# Editing a nanobody against a Bacillales DUF2750 protein

The nanobody covers a mixed surface on its target, a DUF2750 domain-containing protein from Bacillales. On one side, a helical stretch sets aspartates beside hydrophobic isoleucines. On the other, strand and loop residues offer aromatic and aliphatic side chains along with exposed backbone.

Target sequence: MKLIKQFILKRPAEKRLTYFYAMVVTDEQVWLLRDKNNGDLLLLEDEGEYHFLLPVWPSRSFAEIEAAKIDHNSYEAFNVPLTTFLDDILVDIENDRGIAVIFPNGKDSNIQSRDEIKEMIRNL

Starting nanobody: QGQLVESGGGLVQPGGSLRLSCADAGSTDSLTVMAWYRQAPGKERELVARIGFLGSARYADFVKGRFTISRDNAKSTLYLQMNSLKPEDTAMYYCARTDLGGPPANTYWGQGTRVTVSA

This is the structural model for those sequences.
């Protein structure tokens, strides 16, 4: 199991994106990070066109690996239903000029809009 | 968890205004969606307006710009400003909070406040 996770984490962003879609369609859940103390959702600065980036992961273990890289004790993983992610969280995020960043590994990642995610899921 | 208590309902003439409040006592700064619903006699409960944790508001089509939802996180209070009221707006109005962390999402309801719009 640990070797399989390291293999997936080392793959290019496009392959991790494909893995993300396969997992979230199957599990119908999306994993996020929040501050342990106040519960605030982890958002990343974007030096480009977006106000901020919302990082998301296909499982608890992948989110926890990234949380440990940021700060050993500041963030915890939690999950939301896929419908809650699409219809509540991403709507609010994008209205505040944010966007999802899918399965970041500290080196690269893909940005996906709510509409792109919905379209991809419809075609699976 | 906290208790949702609505207030601000009453009797008003068509074209009038009311401001509904919903106090969420004991609430924390958590990832939540808050909403107003209404239920007229003999009808099903229906969404009026919803506001997300970043303040993004969404409205039912029948609102047509007449109502404004807002939240004050410092006071743990949800508001609905209702203008240009019509007799068809007569209903019990309910506050709802949905906590977005973990499946399943939990929704909590207030007891409601009555709004009557009559000529």
């Amino acid at each position: 199991m640990k070797l399989i996770k390291q293999f997936i984490l080392k793959r290019p962003a496009e392959k991790r994106l494909t893995y993300f879609y396969a997992m979230v369609v199957t599990d119908e859940q999306v994993w996020l990070l929040r501050d342990k103390n106040n519960g605030d959702l982890l958002l990343l600065e974007d030096e480009g066109e977006y106000h901020f980036l919302l990082p998301v992961w296909p499982s608890r273990s992948f989110a926890e690996i990234e949380a440990a890289k940021i700060d050993h004790n500041s963030y915890e993983a939690f999950n939301v239903p896929l419908t809650t992610f699409l219809d509540d969280i991403l709507v609010d995020i994008e209205n505040d000029r944010g966007i999802a960043v899918i399965f970041p590994n500290g080196k690269d990642s893909n940005i996906q809009s709510r509409d792109e995610i919905k379209e991809m899921i419809r075609n699976l | 968890q906290g208790q949702l208590v609505e207030s601000g309902g009453g009797l008003v003439q068509p074209g009038g205004s009311l401001r509904l409040s919903c106090a969420d006592a004991g609430s924390t700064d958590s990832l939540t969606v808050m909403a107003w619903y209404r239920q007229a006699p003999g009808k099903e409960r229906e969404l009026v307006a919803r506001i997300g944790f970043l303040g993004s508001a969404r409205y039912a089509d029948f609102v047509k710009g007449r109502f404004t939802i807002s939240r004050d996180n410092a006071k743990s209070t949800l508001y609905l400003q209702m203008n240009s009221l019509k007799p068809e707006d007569t209903a019990m109005y309910y506050c709802a909070r949905t906590d977005l962390g973990g499946p399943p999402a939990n929704t909590y309801w207030g007891q409601g406040t009555r709004v009557t719009v009559s000529a």

Numbering runs sequentially along each chain and follows no antibody scheme. All structures and outcomes here are computed predictions, and none is measured.

At the start, the binder's CDR2 lies along target residues D87 to N95. CDR1 touches target F78 and D88, while CDR3 meets target N79, P81 and T84. Each round edits the template, meaning the best design so far, and edited residues always belong to the binder.

## Round 1: F53I+L54K

In CDR2, F53 rests against target L41, I89, D92 and I93, and L54 against D92 and I93. Both hydrogen-bond to D92 through their backbones. Predicted affinity following F53I+L54K turns out lower, so the template stays.

The variant has no reliable placement. Isoleucine may fill the hydrophobic patch less fully than the ring does, but its effect cannot be separated from the lysine's.

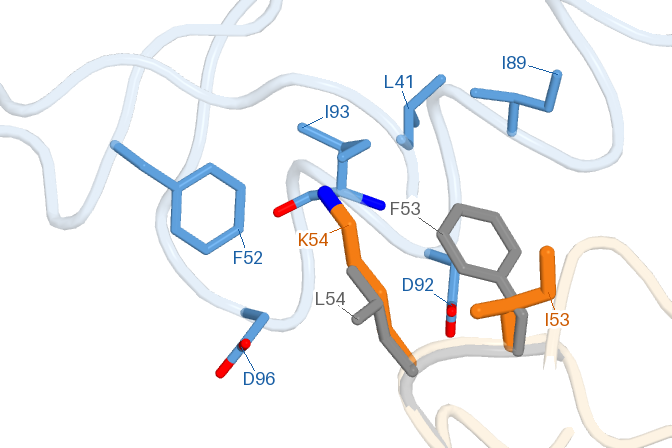
F53I+L54K laid onto the template's pose, with old side chains gray, new ones orange and target residues, including L41, I89, D92 and I93, blue. In every panel, a dashed line is a polar contact in that particular model; the text follows the consensus of the predictions, so the two can differ.

## Round 2: L100Y

L100 in CDR3 leans on target T84. L100Y is predicted to weaken affinity for the target and is dropped.

The modelled complex is too uncertain to show new contacts. A rigid phenol ring may fit beside the helix less comfortably than leucine.

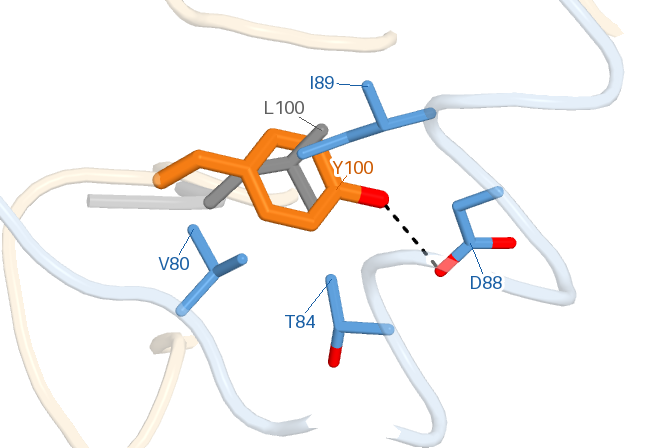
L100Y beside target V80, T84, D88 and I89.

## Round 3: L31I+G52S

L31 in CDR1 contacts target F78, and G52 in CDR2 grazes target D92. If the binder takes on L31I+G52S, its engagement is expected to be impaired, and the template stands.

No dependable pose emerges. Serine might crowd the helix, or isoleucine's branching near the backbone might spoil the fit against F78.

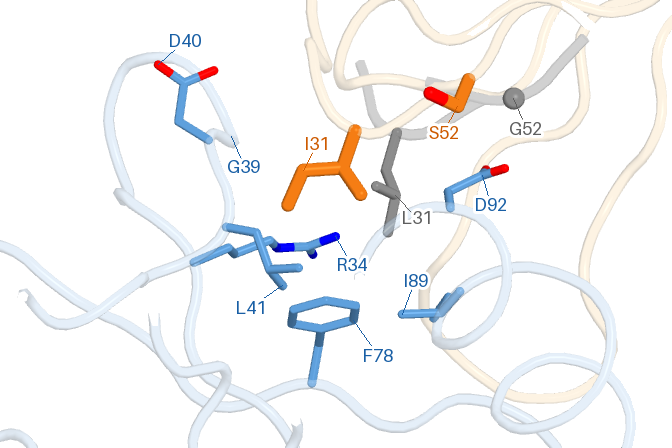
L31I+G52S with target residues including L41, F78 and D92.

## Round 4: L31F+L100V

These leucines touch target F78 and T84, respectively. Computed affinity following L31F+L100V comes out lower, so both leucines remain.

New contacts cannot be assigned with confidence. Both edits keep hydrophobic character while changing size, which suggests that shape matters at one or both sites.

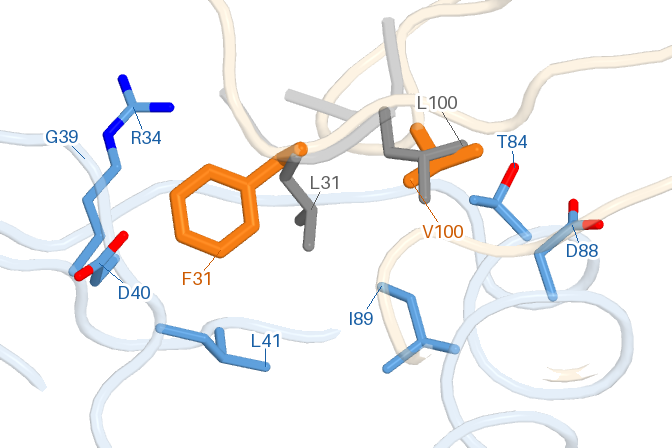
L31F+L100V laid onto the template's pose, near target R34, L41, T84 and I89.

## Round 5: G101N+G102H

In CDR3, G101 brushes target R34, F78 and N79, while G102 makes a backbone-to-backbone hydrogen bond with N79. G101N+G102H weakens predicted affinity and is set aside.

The binder's position is unresolved. Glycine permits backbone angles that other residues disfavor, so one of these replacements may distort the loop where it meets the target strand.

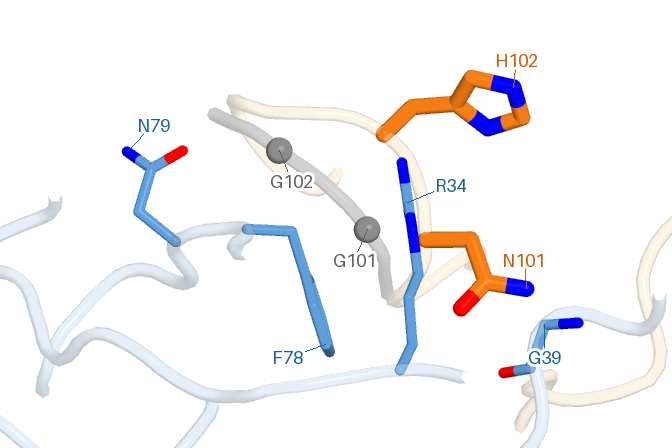
G101N+G102H near target R34, G39, F78 and N79.

## Round 6: R58N+P103G

R58 in CDR2 forms a salt bridge with target D88, hydrogen-bonds to the D87 backbone and touches V91. P103 in CDR3 sits against target N79 and P81. With R58N+P103G, engagement is expected to be enhanced, and this design becomes the template.

N58 hydrogen-bonds to target N95, while binder S56 loses its own bond there. Similarly, G103 takes over the backbone pairing with target N79 from binder G102. Removing proline frees a backbone NH and may ease the loop onto the strand, although either edit could supply the gain.

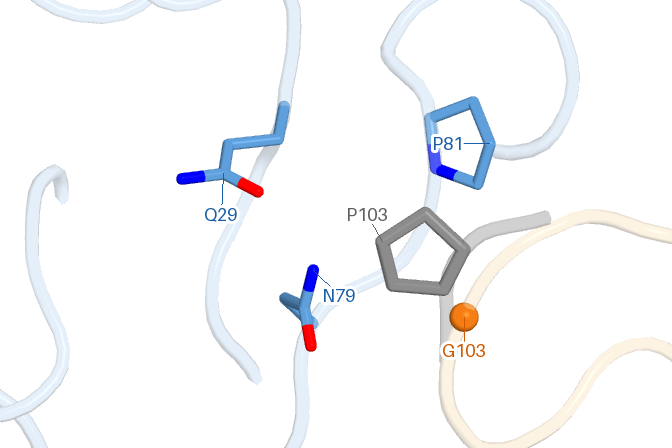
P103G beside target Q29, N79 and P81.

## Round 7: S30R+G101Y

In this template, S30 of CDR1 hydrogen-bonds to target D40 and the backbone of N38 and G39. G101 lightly touches target R34 and F78. Modelled affinity following S30R+G101Y turns out far lower, and neither edit is kept.

The variant settles into no credible pose. Arginine may be too long to reproduce serine's close bonds with the target loop, and the tyrosine may also contribute.

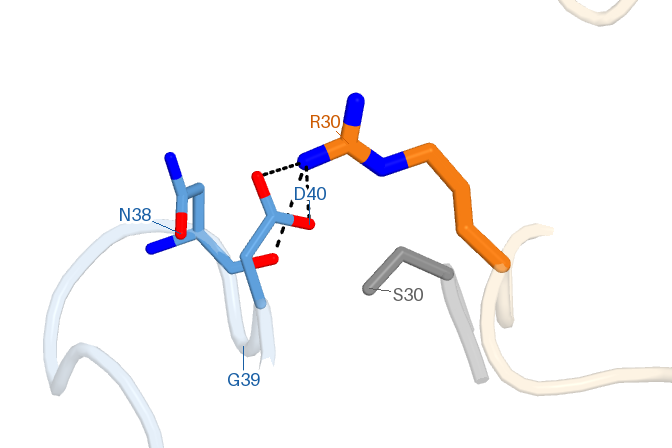
S30R beside target N38, G39 and D40.

## Round 8: T98K

T98 in CDR3 has no consistent contact with the target. T98K improves predicted affinity and joins the template.

K98 lies against target D88 and forms a salt bridge with it. Because the edit comes alone, the gain belongs to it. Lysine probably spans a gap that threonine cannot, bringing positive charge to the acidic helix.

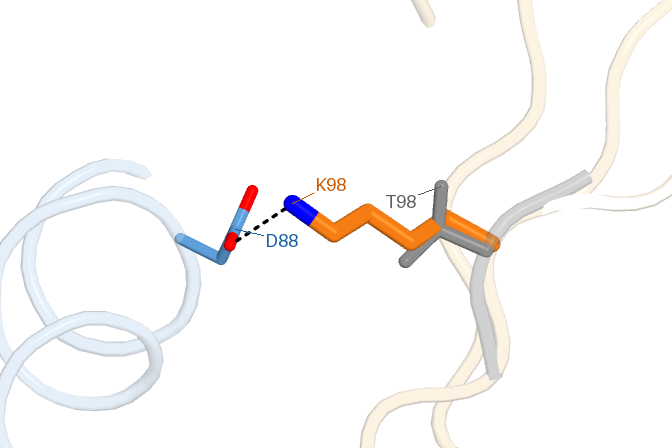
T98K with target D88.

## Round 9: N58T+P104D

N58 hydrogen-bonds to target N95, and P104 in CDR3 just reaches target P81. If the binder takes on N58T+P104D, its engagement is predicted to be enhanced. Both edits are carried forward.

Neither new residue keeps a steady contact. Elsewhere, binder R50 recovers the salt bridge to target D88 seen in the starting design, and the G101 backbone hydrogen-bonds to target R34. The benefit may come indirectly from how the loops sit, since contacts at the edited positions do not explain it.

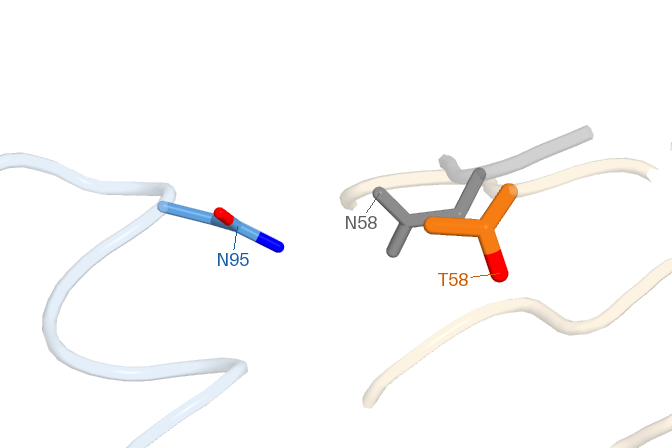
N58T with target N95.

## Round 10: G102D

G102 now makes no lasting contact with the target. Predicted affinity following G102D is essentially unchanged, so the template keeps its glycine.

D102 finds no partner either. Its carboxylate probably faces solvent, where it adds little and costs little.

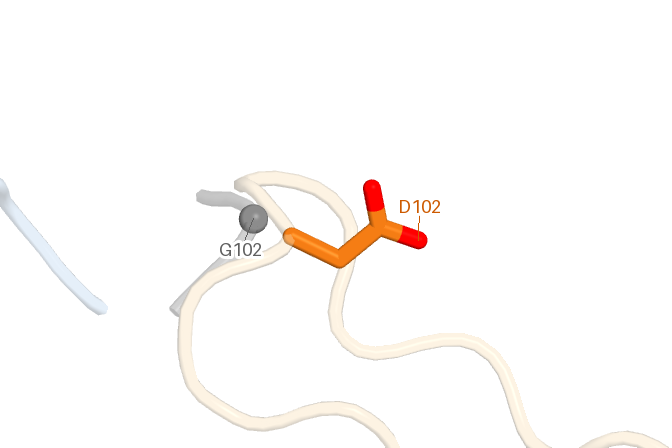
G102D, with no target residue near enough to draw.

## Round 11: F53Y+L100K

F53 occupies the patch formed by target L41, I89, D92 and I93, while L100 contacts target T84 and D88. F53Y+L100K sharply weakens computed affinity, and the template is retained.

There is no trustworthy pose to inspect. Both edits put polar groups where nonpolar side chains pack, so the cost of burying a hydroxyl or a charge is a plausible cause.

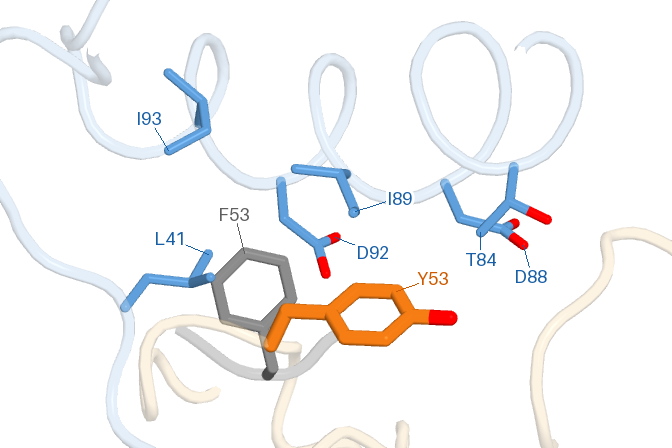
F53Y among target residues including L41, I89, D92 and I93.

## Round 12: S30K+L100Y

S30 hydrogen-bonds to target D40, and L100 rests on target T84 and D88. With S30K+L100Y, engagement is expected to be severely impaired, and the pair is discarded.

K30 touches target N38 and forms a salt bridge with D40, while Y100 keeps leucine's partners and adds target I89. Binder G103 regains its backbone bond with target N79, but L54 loses touch with target D96. These contacts do not account for so large a drop, though L100Y is also unfavorable alone in round 2.

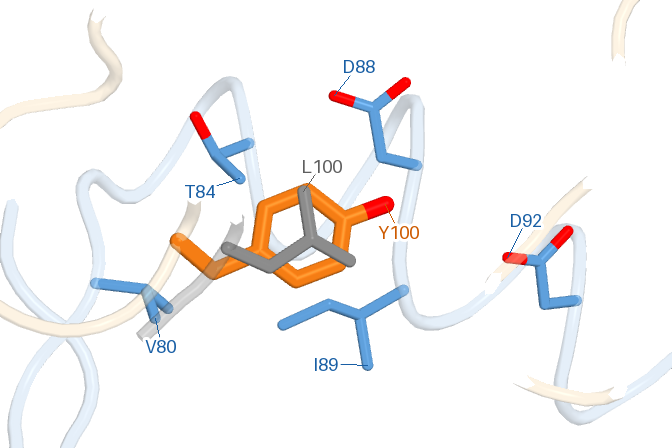
L100Y near target V80, T84, D88, I89 and D92.

## Round 13: G52H

Binder G52 makes only glancing contact with target D92. Modelled affinity following G52H turns out much lower, so glycine stays.

The binder cannot be placed reliably. Together with the serine in round 3, this suggests that the position has little room for a side chain or needs glycine's backbone freedom.

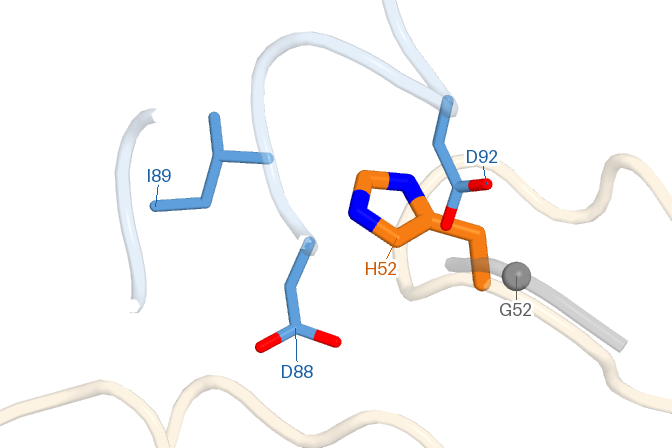
G52H beside target D88, I89 and D92.

## Round 14: S30R+L100Q

S30 still bonds to target D40, and L100 still lies against target T84 and D88. S30R+L100Q is predicted to weaken affinity greatly and is not adopted.

R30 forms a salt bridge with target D40, bonds to the N38 backbone and touches G39. Q100 retains leucine's partners. The binder's backbone gains a bond from G103 to target N79 and loses that from G101 to R34. The contacts leave the size of the loss unexplained, although glutamine's polarity or arginine's bulk could be costly.

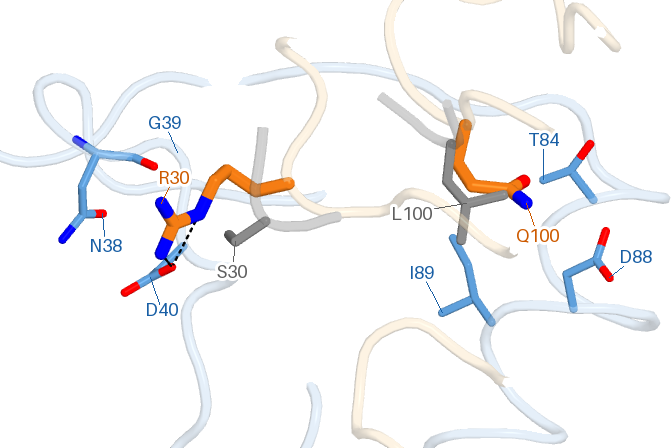
S30R+L100Q with target residues including N38, D40, T84 and D88.

## Round 15: L54N

L54 now nestles against target F52, I93 and D96. If the binder takes on L54N, its modelled engagement is impaired, and the template holds.

N54 instead touches target D92 and hydrogen-bonds to its backbone. Binder V33, S56 and A105 pick up contacts with target D88, N95 and T84, respectively, while G101 loses its bond to R34. The short amide probably cannot make up for leucine's packing on the target's F52 and I93.

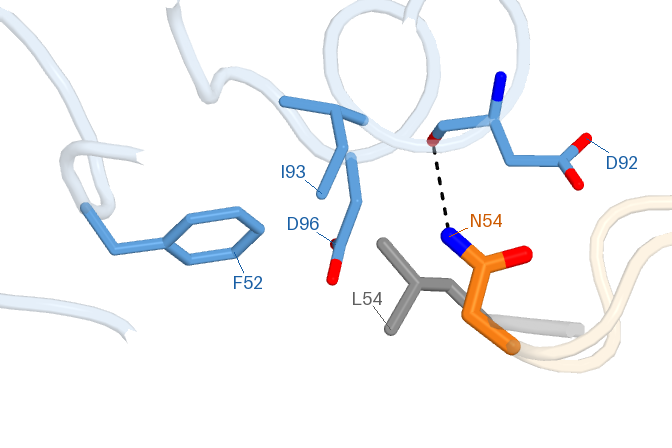
L54N among target F52, D92, I93 and D96.

## Round 16: L31W+G103N

L31 contacts target L41 and F78, whereas G103 has no stable partner in this template. Predicted affinity following L31W+G103N falls steeply, and both edits are left behind.

W31 keeps those contacts, reaches target I89 and hydrogen-bonds to the G39 backbone. N103 skims target N79 and P81, and binder R50 adds a bond to the backbone of target D88. Nothing here clearly explains the fall, but the large indole or the loss of glycine might strain a loop.

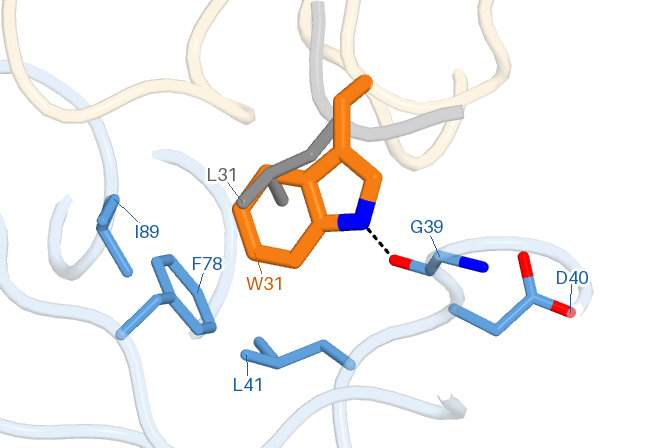
L31W among target G39, D40, L41, F78 and I89.

## Round 17: R50E+A105S

R50 in CDR2 forms salt bridges with target D88 and D92, and A105 in CDR3 grazes target T84. R50E+A105S weakens computed affinity, leaving the template as it is.

E50 has no steady partner, while S105 hydrogen-bonds to T84. Binder L54 shifts from target D96 to D92, V33 meets target D88, and G101 loses its bond to target R34. Reversing the charge beside the aspartates is the likeliest cause, though R50E is not tested alone.

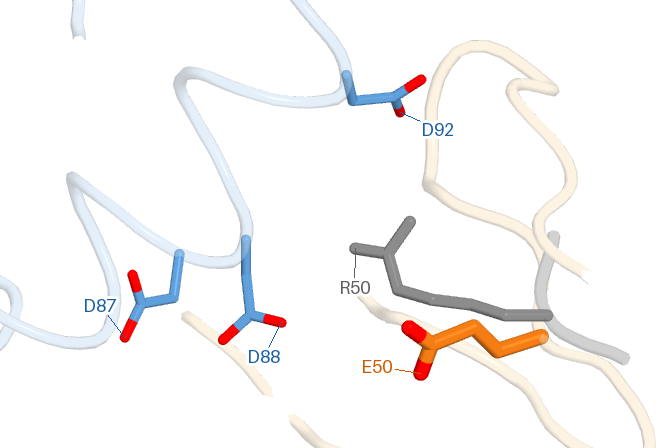
R50E near target D87, D88 and D92.

## Round 18: L54R+G101F

L54 sits against target F52, I93 and D96, and the G101 backbone bonds to target R34. With L54R+G101F, engagement is expected to be enhanced, and the variant becomes the template.

R54 lies along target F52, D92 and D96, forming a salt bridge with D96, while F101 meets target F78. In CDR1, D29 gains a salt bridge with target R34, L31 trades target L41 for R34, V33 touches target D88, and S30 releases target D40. Arginine plausibly combines packing with a complementary charge, and phenylalanine adds aromatic contact, but their shares are unknown.

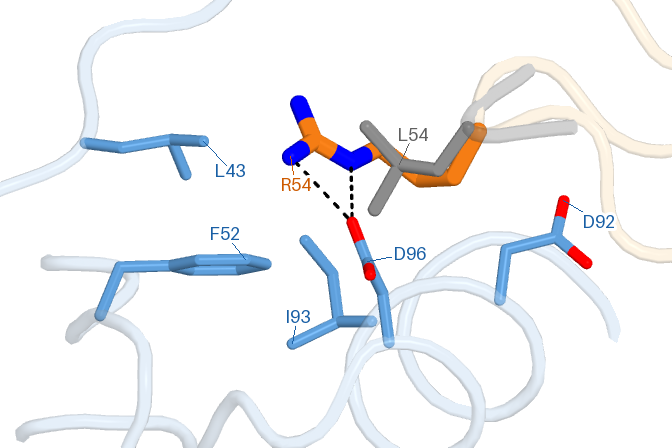
L54R among target L43, F52, D92, I93 and D96.

## The resulting design

The best design overall comes from round 18 and carries L54R+R58T+T98K+G101F+P103G+P104D relative to the start. Its predicted binding is far better than the starting nanobody's, and its interface is modelled with confidence.

Final sequence: QGQLVESGGGLVQPGGSLRLSCADAGSTDSLTVMAWYRQAPGKERELVARIGFRGSATYADFVKGRFTISRDNAKSTLYLQMNSLKPEDTAMYYCARKDLFGGDANTYWGQGTRVTVSA

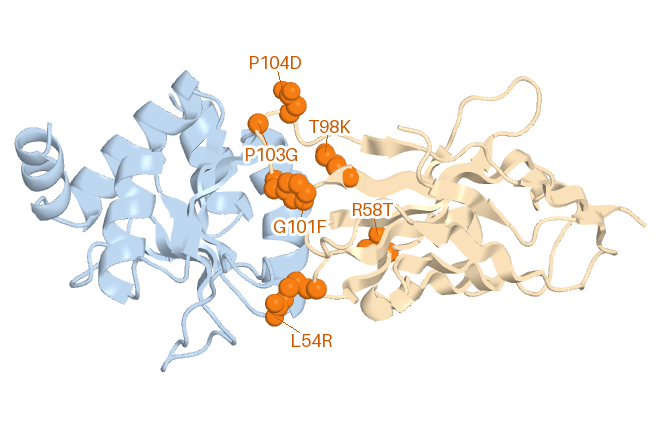
The whole final complex, with the target pale blue, the binder pale orange and side chains that differ from the start as orange spheres.

## What this target wants from a binder

The predictions favor long, positive side chains facing the acidic helix: R50 at target D88 and D92, K98 at D88, and R54 at D96. Of these, only K98 is tested in isolation. They also favor nonpolar packing, with F53 on target L41, I89 and I93, L100 on D88 and I89, and L31 and F101 on F78. Binder G102 and G103 supply backbone bonds to target N79 and Q29, although aspartate is tolerated at 102 in an earlier template.

The clearest things to avoid are histidine at binder position 52, tyrosine at 100 and asparagine at 54, each unfavorable alone. Paired edits argue more tentatively against an acid at 50, long basic residues at 30, and the other replacements tried for L31, F53 and L100. Positive charge appears to help only where it fits, since a variant can gain a salt bridge and still have much weaker predicted affinity.